The target is a PEP-CTERM protein-sorting domain-containing protein from Pseudomonadota, possibly a single domain of it: MNNFSKIAIAALTFGGSISAASAAGVITNITASGDGLGSFNYTIDDTNRVLDLTKVFNSVDPIVLTFTVEHSTGPGNPYTVKEAVINSSSQLWTDFHYTIGEPDRGNGVVFTQHNNSVLSGFSLDQSSGPRNLDFSGSLASGDPAVTAGFMISPFDPGQGNTMTFTITQAPTIGQVPPVPEPETYAMLLAGLGLMGVMVKGRNSKKSA

The starting binder is an antibody Fv, numbered sequentially along each chain: VH: EVQLVQSGAEVKKPGASVKVSCKASGYTFTDSGMHWVRQAPGQGLEWMGRINPYSGDTNYAQKFQGRVTMTRDTSISTAYMELSRLRSDDTAVYYCARGILDYWGQGTLVTVSS VL: QSVLTQPPSVSEAPRQRVTISCSGSSSNIGNLFVHWYQQLPGKAPKLLIYYNNNRAAGVSDRFSGSKSGTSASLAISGLQSEDEADYYCAAQDLFLGTIVFGGGTKLTVL

Co-folded model of the target and the binder:
Amino acid sequence: MNNFSKIAIAALTFGGSISAASAAGVITNITASGDGLGSFNYTIDDTNRVLDLTKVFNSVDPIVLTFTVEHSTGPGNPYTVKEAVINSSSQLWTDFHYTIGEPDRGNGVVFTQHNNSVLSGFSLDQSSGPRNLDFSGSLASGDPAVTAGFMISPFDPGQGNTMTFTITQAPTIGQVPPVPEPETYAMLLAGLGLMGVMVKGRNSKKSA
Amino acid sequence: EVQLVQSGAEVKKPGASVKVSCKASGYTFTDSGMHWVRQAPGQGLEWMGRINPYSGDTNYAQKFQGRVTMTRDTSISTAYMELSRLRSDDTAVYYCARGILDYWGQGTLVTVSS
Amino acid sequence: QSVLTQPPSVSEAPRQRVTISCSGSSSNIGNLFVHWYQQLPGKAPKLLIYYNNNRAAGVSDRFSGSKSGTSASLAISGLQSEDEADYYCAAQDLFLGTIVFGGGTKLTVL
Repeated sequence: MNNFSKIAIAALTFGGSISAASAAGVITNITASGDGLGSFNYTIDDTNRVLDLTKVFNSVDPIVLTFTVEHSTGPGNPYTVKEAVINSSSQLWTDFHYTIGEPDRGNGVVFTQHNNSVLSGFSLDQSSGPRNLDFSGSLASGDPAVTAGFMISPFDPGQGNTMTFTITQAPTIGQVPPVPEPETYAMLLAGLGLMGVMVKGRNSKKSA
Repeated sequence: EVQLVQSGAEVKKPGASVKVSCKASGYTFTDSGMHWVRQAPGQGLEWMGRINPYSGDTNYAQKFQGRVTMTRDTSISTAYMELSRLRSDDTAVYYCARGILDYWGQGTLVTVSS
Repeated sequence: QSVLTQPPSVSEAPRQRVTISCSGSSSNIGNLFVHWYQQLPGKAPKLLIYYNNNRAAGVSDRFSGSKSGTSASLAISGLQSEDEADYYCAAQDLFLGTIVFGGGTKLTVL
């Protein structure tokens, strides 16, 4: 074993991307649960490594998505997640949070380049990291859906193996957060390169 | 009990503006979006826009962009829709509706005639 | 003009079943959810079905909703004369960033 291979593994300081297998596995199934669950739909485009998700919260309780991962025979690129989120909880949301539930020690699933993650009309909080995305803003019950964009790289479990991981999603209600600042829109625009084209509300404007 | 009570019918001349009010009760006004939908005589429902009553942020249908302004006064739980440069084809019943449009106001007839 | 397409009218005999269709696209019904509204003559619309197949409070179980692909259906069984109304589907549209309605369907109970 040469010193350069061991030194290159010191890039473990970048977390999951070095500790991961060289390629991500294939997501083959997504299920939804939790007391907040109203409705959930998904599609998987494994050729382009895109997940299109849509979910409705019927309460402010969490929704848990459970992802099934199998061995990839392709290039194993990270997945781009495009998600529509709908508030039907009858309560205003002032925050929205994503948290990865790690299923296995030493095989972390992370939000790849988490600082480029977006949720339309919200700002990404500095408390966010590789395993959590924290957004601040507002979404009234019955408002048009907001759209999220982020990347995940679930490590390949190897031939003949299956793994699962979770992403827990939960709003926070009733707080008095700051009104979204102009740089939130700048971060959203910068994040479009990461996620490809996102549909965004065309008629947004500030009230008098 | 959720109620949305709108201001009374109005008659306007072409080129004028109209401002319709919608007073909400029976729920926390800032928790749910407020939408405006109109219906011309003998026609279907047409979504005009919505306001987030907490933030004041709005979304308008493209057809009304530049002519419609939606506002609210949270101190009296009241939403407003103002439509400017009225034309005869703006004659309609204007509804407010909250949330997923689960509760509707009684409607406000706006007649635009010379 | 309407983004969602409904038949302009349907009719059926009392106690029978009728289905009202609503056709959209991937940017609305296909990827999101559909709601259904009943409008009695001279009245404001009333929510019947939300998020495809959930009945609103106080709505009879004679009303049901379903979705397949980019199309949705409202079914009314055991038709009664008081079911005569206009029926509208609605959905959010991610591309437009708005709510869109169907053109409405007049139900006549013969």

The site includes target strands bearing Thr54, Val56 and Ile86, and loops spanning Ser88 to Leu92 and Ser138 to Ala145. The heavy chain meets the loops, while the light chain covers the strands and reaches target Pro144 and Ala145. All complexes here are models, and every binding outcome is predicted from them rather than measured. Each mutant is compared with the parent sequence, the best design up to that point.

Q: Light-chain Leu32 grazes target Thr54, Ala84 and Ile86. What does p.Leu32Gln do?

A: Predicted binding is reduced. Glutamine finds no steady contact, and the binder shifts, losing hydrogen bonds to target Ser138 and Thr54 and packing against target Pro177. The cost may lie in that displacement more than in leucine's faint contacts.

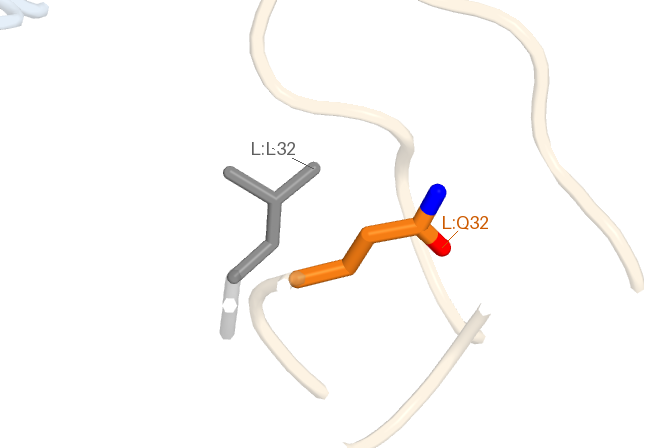
Light-chain p.Leu32Gln, with the old side chain gray and the new one orange; target residues, blue in these close-ups, are too distant to appear here. The close-ups each come from a single predicted structure, whose polar contacts are dashed; some don't hold up in repeat predictions, and the text doesn't count them.

Q: Heavy-chain Ile51 only brushes target Asp143. How does p.Ile51Tyr fare?

A: It is predicted to be strongly deleterious. Tyrosine makes no lasting contact, and the pose moves. Heavy-chain Arg50 and light-chain Gln92 each lose a contact with target Asp143, and heavy-chain Asn52 loses its bond to target Ser138. The bulky ring probably unsettles its neighbors.

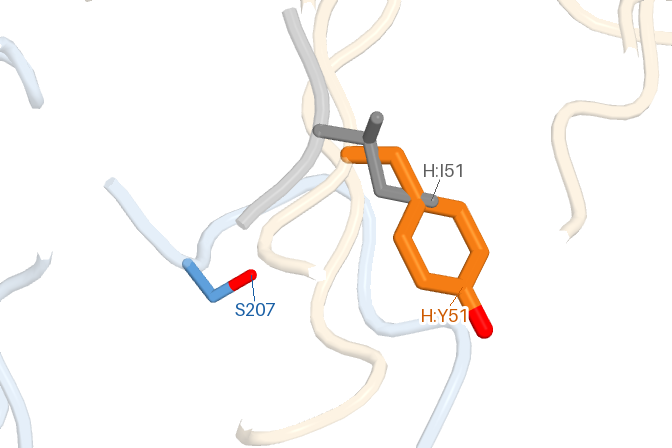
Heavy-chain p.Ile51Tyr, shown with target Ser207.

Q: Light-chain Asn31 hydrogen-bonds through its backbone to target Thr54. What follows from p.Asn31Lys?

A: Predicted binding is improved, and this mutant becomes the parent sequence. Lysine keeps the backbone bond, forms a salt bridge with target Asp52, and adds hydrogen bonds to target Thr54 and the Leu53 backbone. Its reach and positive charge seem to outweigh a shift that costs contacts with target Pro177 and Asp143.

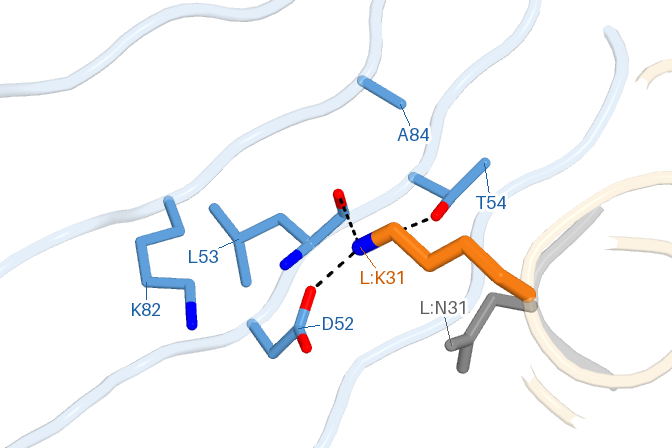
Light-chain p.Asn31Lys, with target Asp52, Leu53 and Thr54.

Q: Light-chain Phe95 has no steady contact with the target. Does p.Phe95Glu matter?

A: The mutation is predicted to be neutral and is not kept. Glutamate also stays out of contact, which likely explains why so different a side chain is tolerated.

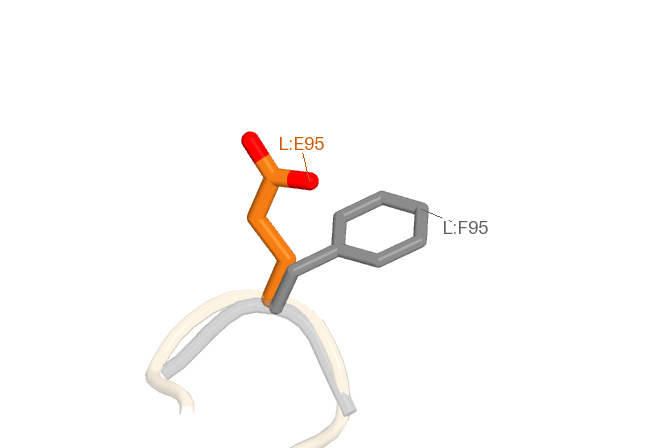
Light-chain p.Phe95Glu, with no target residue near enough to draw.

Q: Heavy-chain Asn52 hydrogen-bonds to target Ser138, and heavy-chain Ile100 lightly touches target Gly142. What comes of p.Asn52Arg + p.Ile100His?

A: Predicted binding is much weaker. Arginine trades the Ser138 bond for a salt bridge with target Asp143, while histidine lies against target Ser88, Ser141 and Gly142 and bonds to Ser141. The pose shifts, adding contacts elsewhere but breaking the bond from heavy-chain His35 to the target Gly142 backbone. The pair may crowd this loop, though neither mutation can be blamed individually.

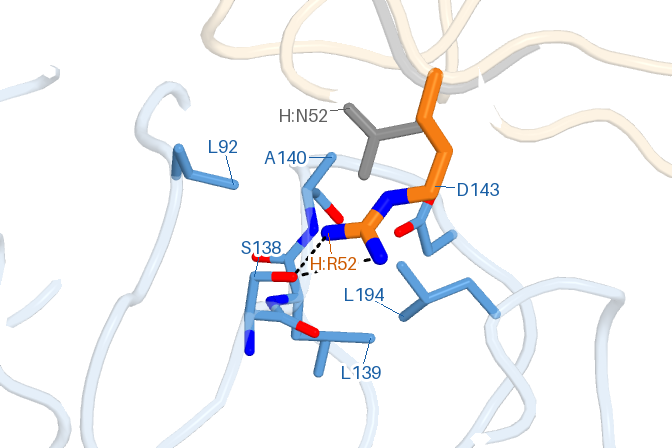
Heavy-chain p.Asn52Arg, with target Ser138, Ala140 and Asp143.

Q: Heavy-chain Ile100 still just skims target Gly142. What about p.Ile100Asp on its own?

A: It is computed to be favorable and joins the parent sequence. Aspartate hydrogen-bonds to target Ser88. A short acceptor plausibly suits this serine-rich spot better than a barely engaged hydrophobic group.

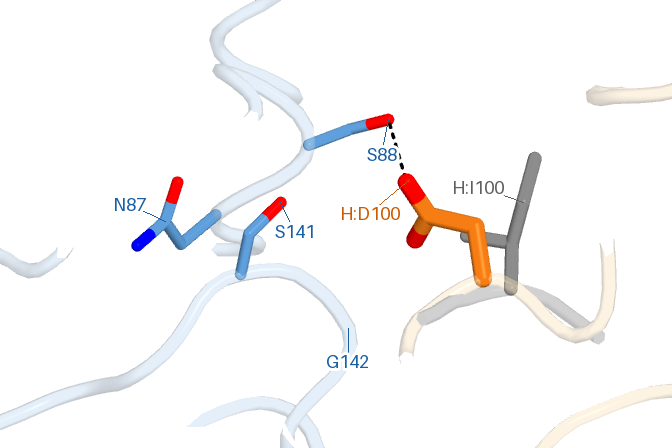
Heavy-chain p.Ile100Asp, with target Ser88, Ser141 and Gly142.

Q: Heavy-chain Ser32 grazes target Ala140 and Ser141, and heavy-chain Gly33 makes a backbone-to-backbone bond with Ser141. What is the effect of p.Ser32Phe + p.Gly33Ser?

A: Predicted binding is stronger, and both are carried forward. Phenylalanine rests against target Ser90 and Ser141. The new serine keeps the backbone bond, adds hydrogen bonds to the backbones of target Ser141, Gly142 and Asp143, and presses against Asp143. Added packing and a hydroxyl suited to exposed backbone could both help, but their shares cannot be separated.

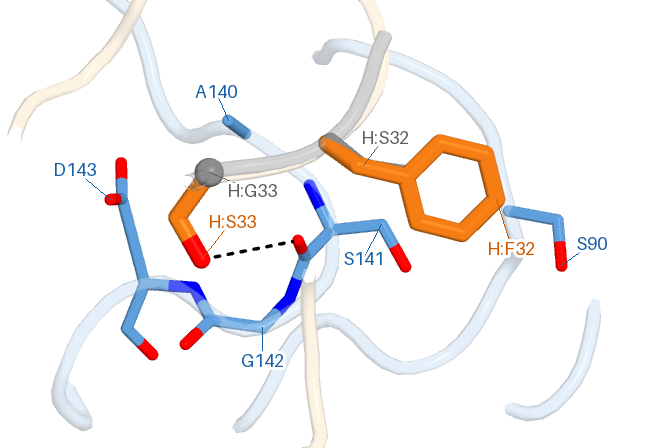
Heavy-chain p.Ser32Phe + p.Gly33Ser, with target Ser90, Ser141, Gly142 and Asp143.

Q: Light-chain Leu32 remains in faint contact with target Thr54, Ala84 and Ile86. How does p.Leu32Ser compare?

A: Predicted binding is essentially unchanged, so leucine stays. Serine's backbone bonds to target Asn41, and light-chain Phe33 and Leu94 gain packing, but light-chain Lys31 loses two of its hydrogen bonds to target Leu53 and Thr54. Gains and losses appear to cancel, suggesting that leucine itself is dispensable.

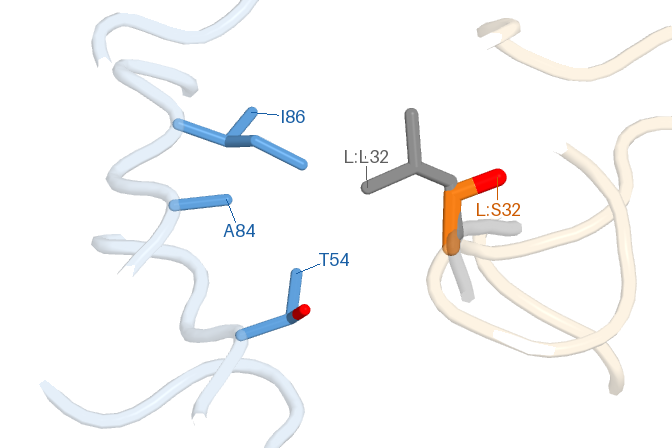
Light-chain p.Leu32Ser, with target Thr54, Ala84 and Ile86.

Q: Heavy-chain Asn52 now hydrogen-bonds to both target Ser138 and Asp143. What does p.Asn52Gln change?

A: It is predicted to be neutral, and the parent sequence stands. Glutamine preserves both bonds and adds packing on target Ala140 and Asp143. The shared amide seems to count for more than the extra length.

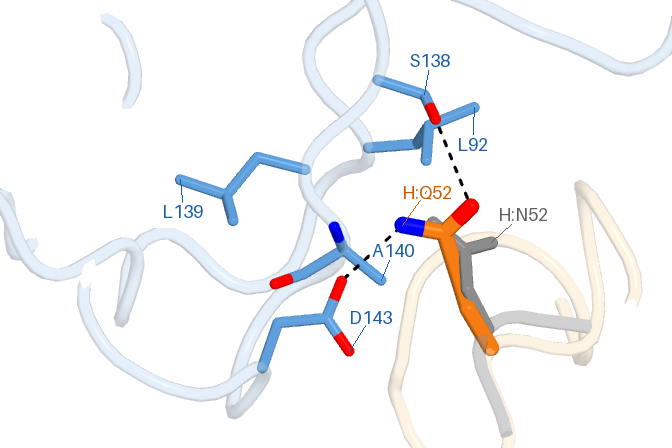
Heavy-chain p.Asn52Gln, with target Ser138, Ala140 and Asp143.

Q: Heavy-chain Tyr54 lies against target Leu92. What happens with p.Tyr54Asp?

A: Predicted binding stays about level, and the mutation is set aside. Aspartate still contacts Leu92 and adds a hydrogen bond to target Ser138, so the aromatic ring appears unnecessary.

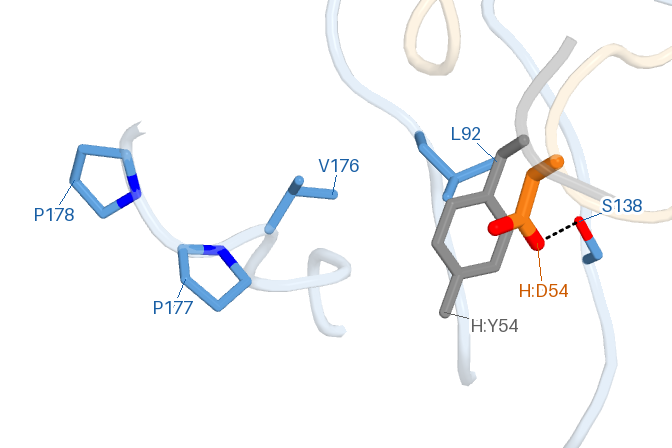
Heavy-chain p.Tyr54Asp, with target Leu92 and Ser138.

Q: Heavy-chain Gly99 sits in slight contact with target Ser141 and Gly142. How does p.Gly99Ser turn out?

A: It is computed to be unfavorable. Serine bonds to the Ser141 backbone and packs against Gly142, so the contacts do not explain the decline. The binder's loop may need glycine's small size or backbone freedom.

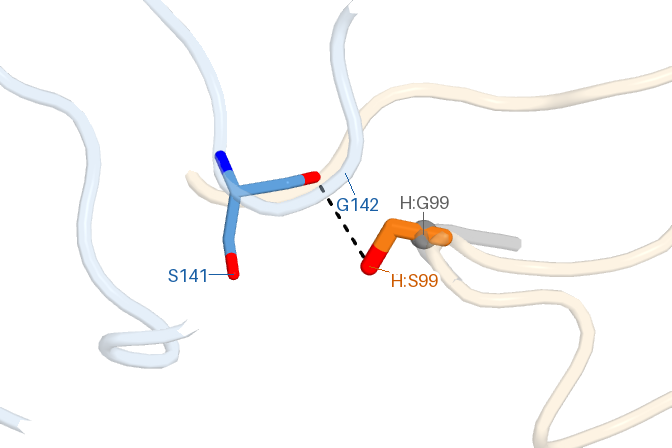
Heavy-chain p.Gly99Ser, with target Ser141 and Gly142.

Q: With heavy-chain Tyr54 still resting on target Leu92, what does p.Tyr54Val do?

A: Predicted binding is about the same, and tyrosine is retained. Valine keeps the Leu92 contact despite a shift in pose. Aromatic, acidic and aliphatic residues all seem adequate here.

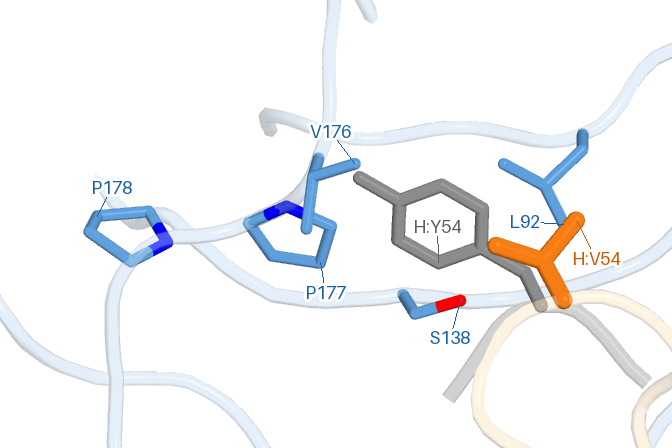
Heavy-chain p.Tyr54Val, with target Leu92, Val176 and Pro177.

Q: Heavy-chain Asn52 bonds to target Ser138 and Asp143, while light-chain Leu94 brushes target Ala84, Ala145 and Thr147. What results from heavy-chain p.Asn52Asp + light-chain p.Leu94Val?

A: The pair is predicted to be deleterious. Aspartate keeps the Ser138 bond and touches target Ala140, but loses the Asp143 bond and puts two negative charges close together. Valine has no steady contact. Repulsion is a plausible cause, although the valine could also contribute.

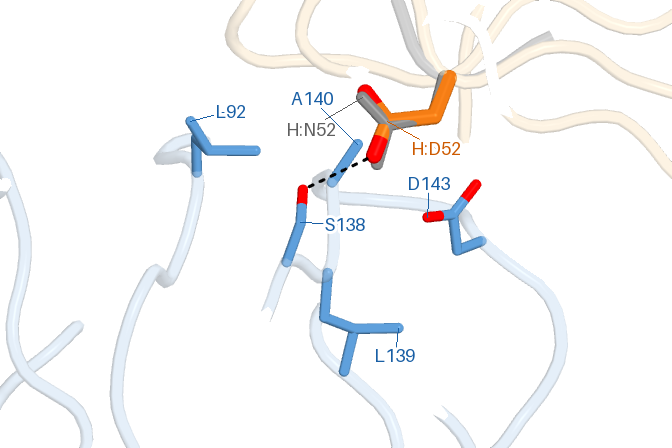
Heavy-chain p.Asn52Asp, with target Ser138, Ala140 and Asp143.

Q: Heavy-chain Arg50 forms a salt bridge with target Asp143 and packs against target Pro144. What is the outcome of p.Arg50Val?

A: Predicted binding is roughly unchanged, and arginine stays. Valine keeps the Pro144 contact without the salt bridge. The bridge may add little because heavy-chain Ser33 and Asn52 already engage Asp143.

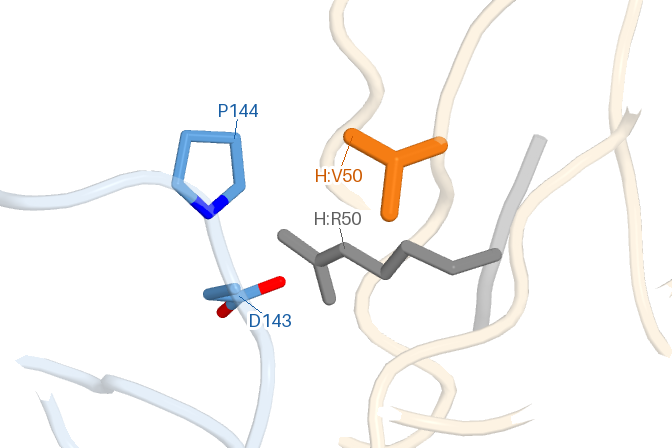
Heavy-chain p.Arg50Val, with target Asp143 and Pro144.

The best design carries heavy-chain p.Ser32Phe + p.Gly33Ser + p.Ile100Asp and light-chain p.Asn31Lys. Its modeled interface is confident, and its predicted binding is much stronger than that of the starting design.

Its sequence is: VH: EVQLVQSGAEVKKPGASVKVSCKASGYTFTDFSMHWVRQAPGQGLEWMGRINPYSGDTNYAQKFQGRVTMTRDTSISTAYMELSRLRSDDTAVYYCARGDLDYWGQGTLVTVSS VL: QSVLTQPPSVSEAPRQRVTISCSGSSSNIGKLFVHWYQQLPGKAPKLLIYYNNNRAAGVSDRFSGSKSGTSASLAISGLQSEDEADYYCAAQDLFLGTIVFGGGTKLTVL

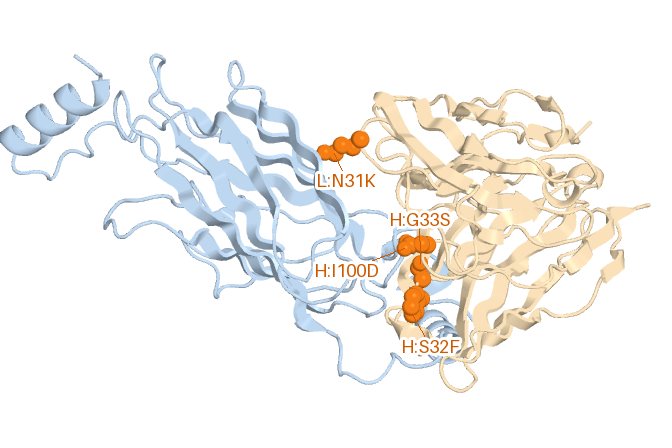
The final complex, with the target pale blue, the binder pale orange and the mutated side chains as orange spheres.

Against this target, the predictions favor a long positive side chain at light-chain 31 for target Asp52, and a short hydrogen-bond acceptor at heavy-chain 100 for target Ser88. They also favor an aromatic residue at heavy-chain 32 together with a small hydroxyl at 33, holding the target loop from Ser141 to Asp143. A neutral amide suits heavy-chain 52, between target Ser138 and Asp143.

Other modeled supports are never mutated, so their ideal side chains remain unknown. Heavy-chain Asp31 and His35 and light-chain Gln92 bond to target loop backbone, while light-chain Phe33 and Tyr51 cover hydrophobic target Val56 and Ile86. Heavy-chain 50 and 54 and light-chain 95 tolerate the replacements tried.

The predictions argue against a bulky aromatic at heavy-chain 51, serine in place of heavy-chain Gly99, and glutamine at light-chain 32. Either charge at heavy-chain 52 is suspect, though each appears only alongside another mutation. Extra contacts alone do not ensure better predicted binding.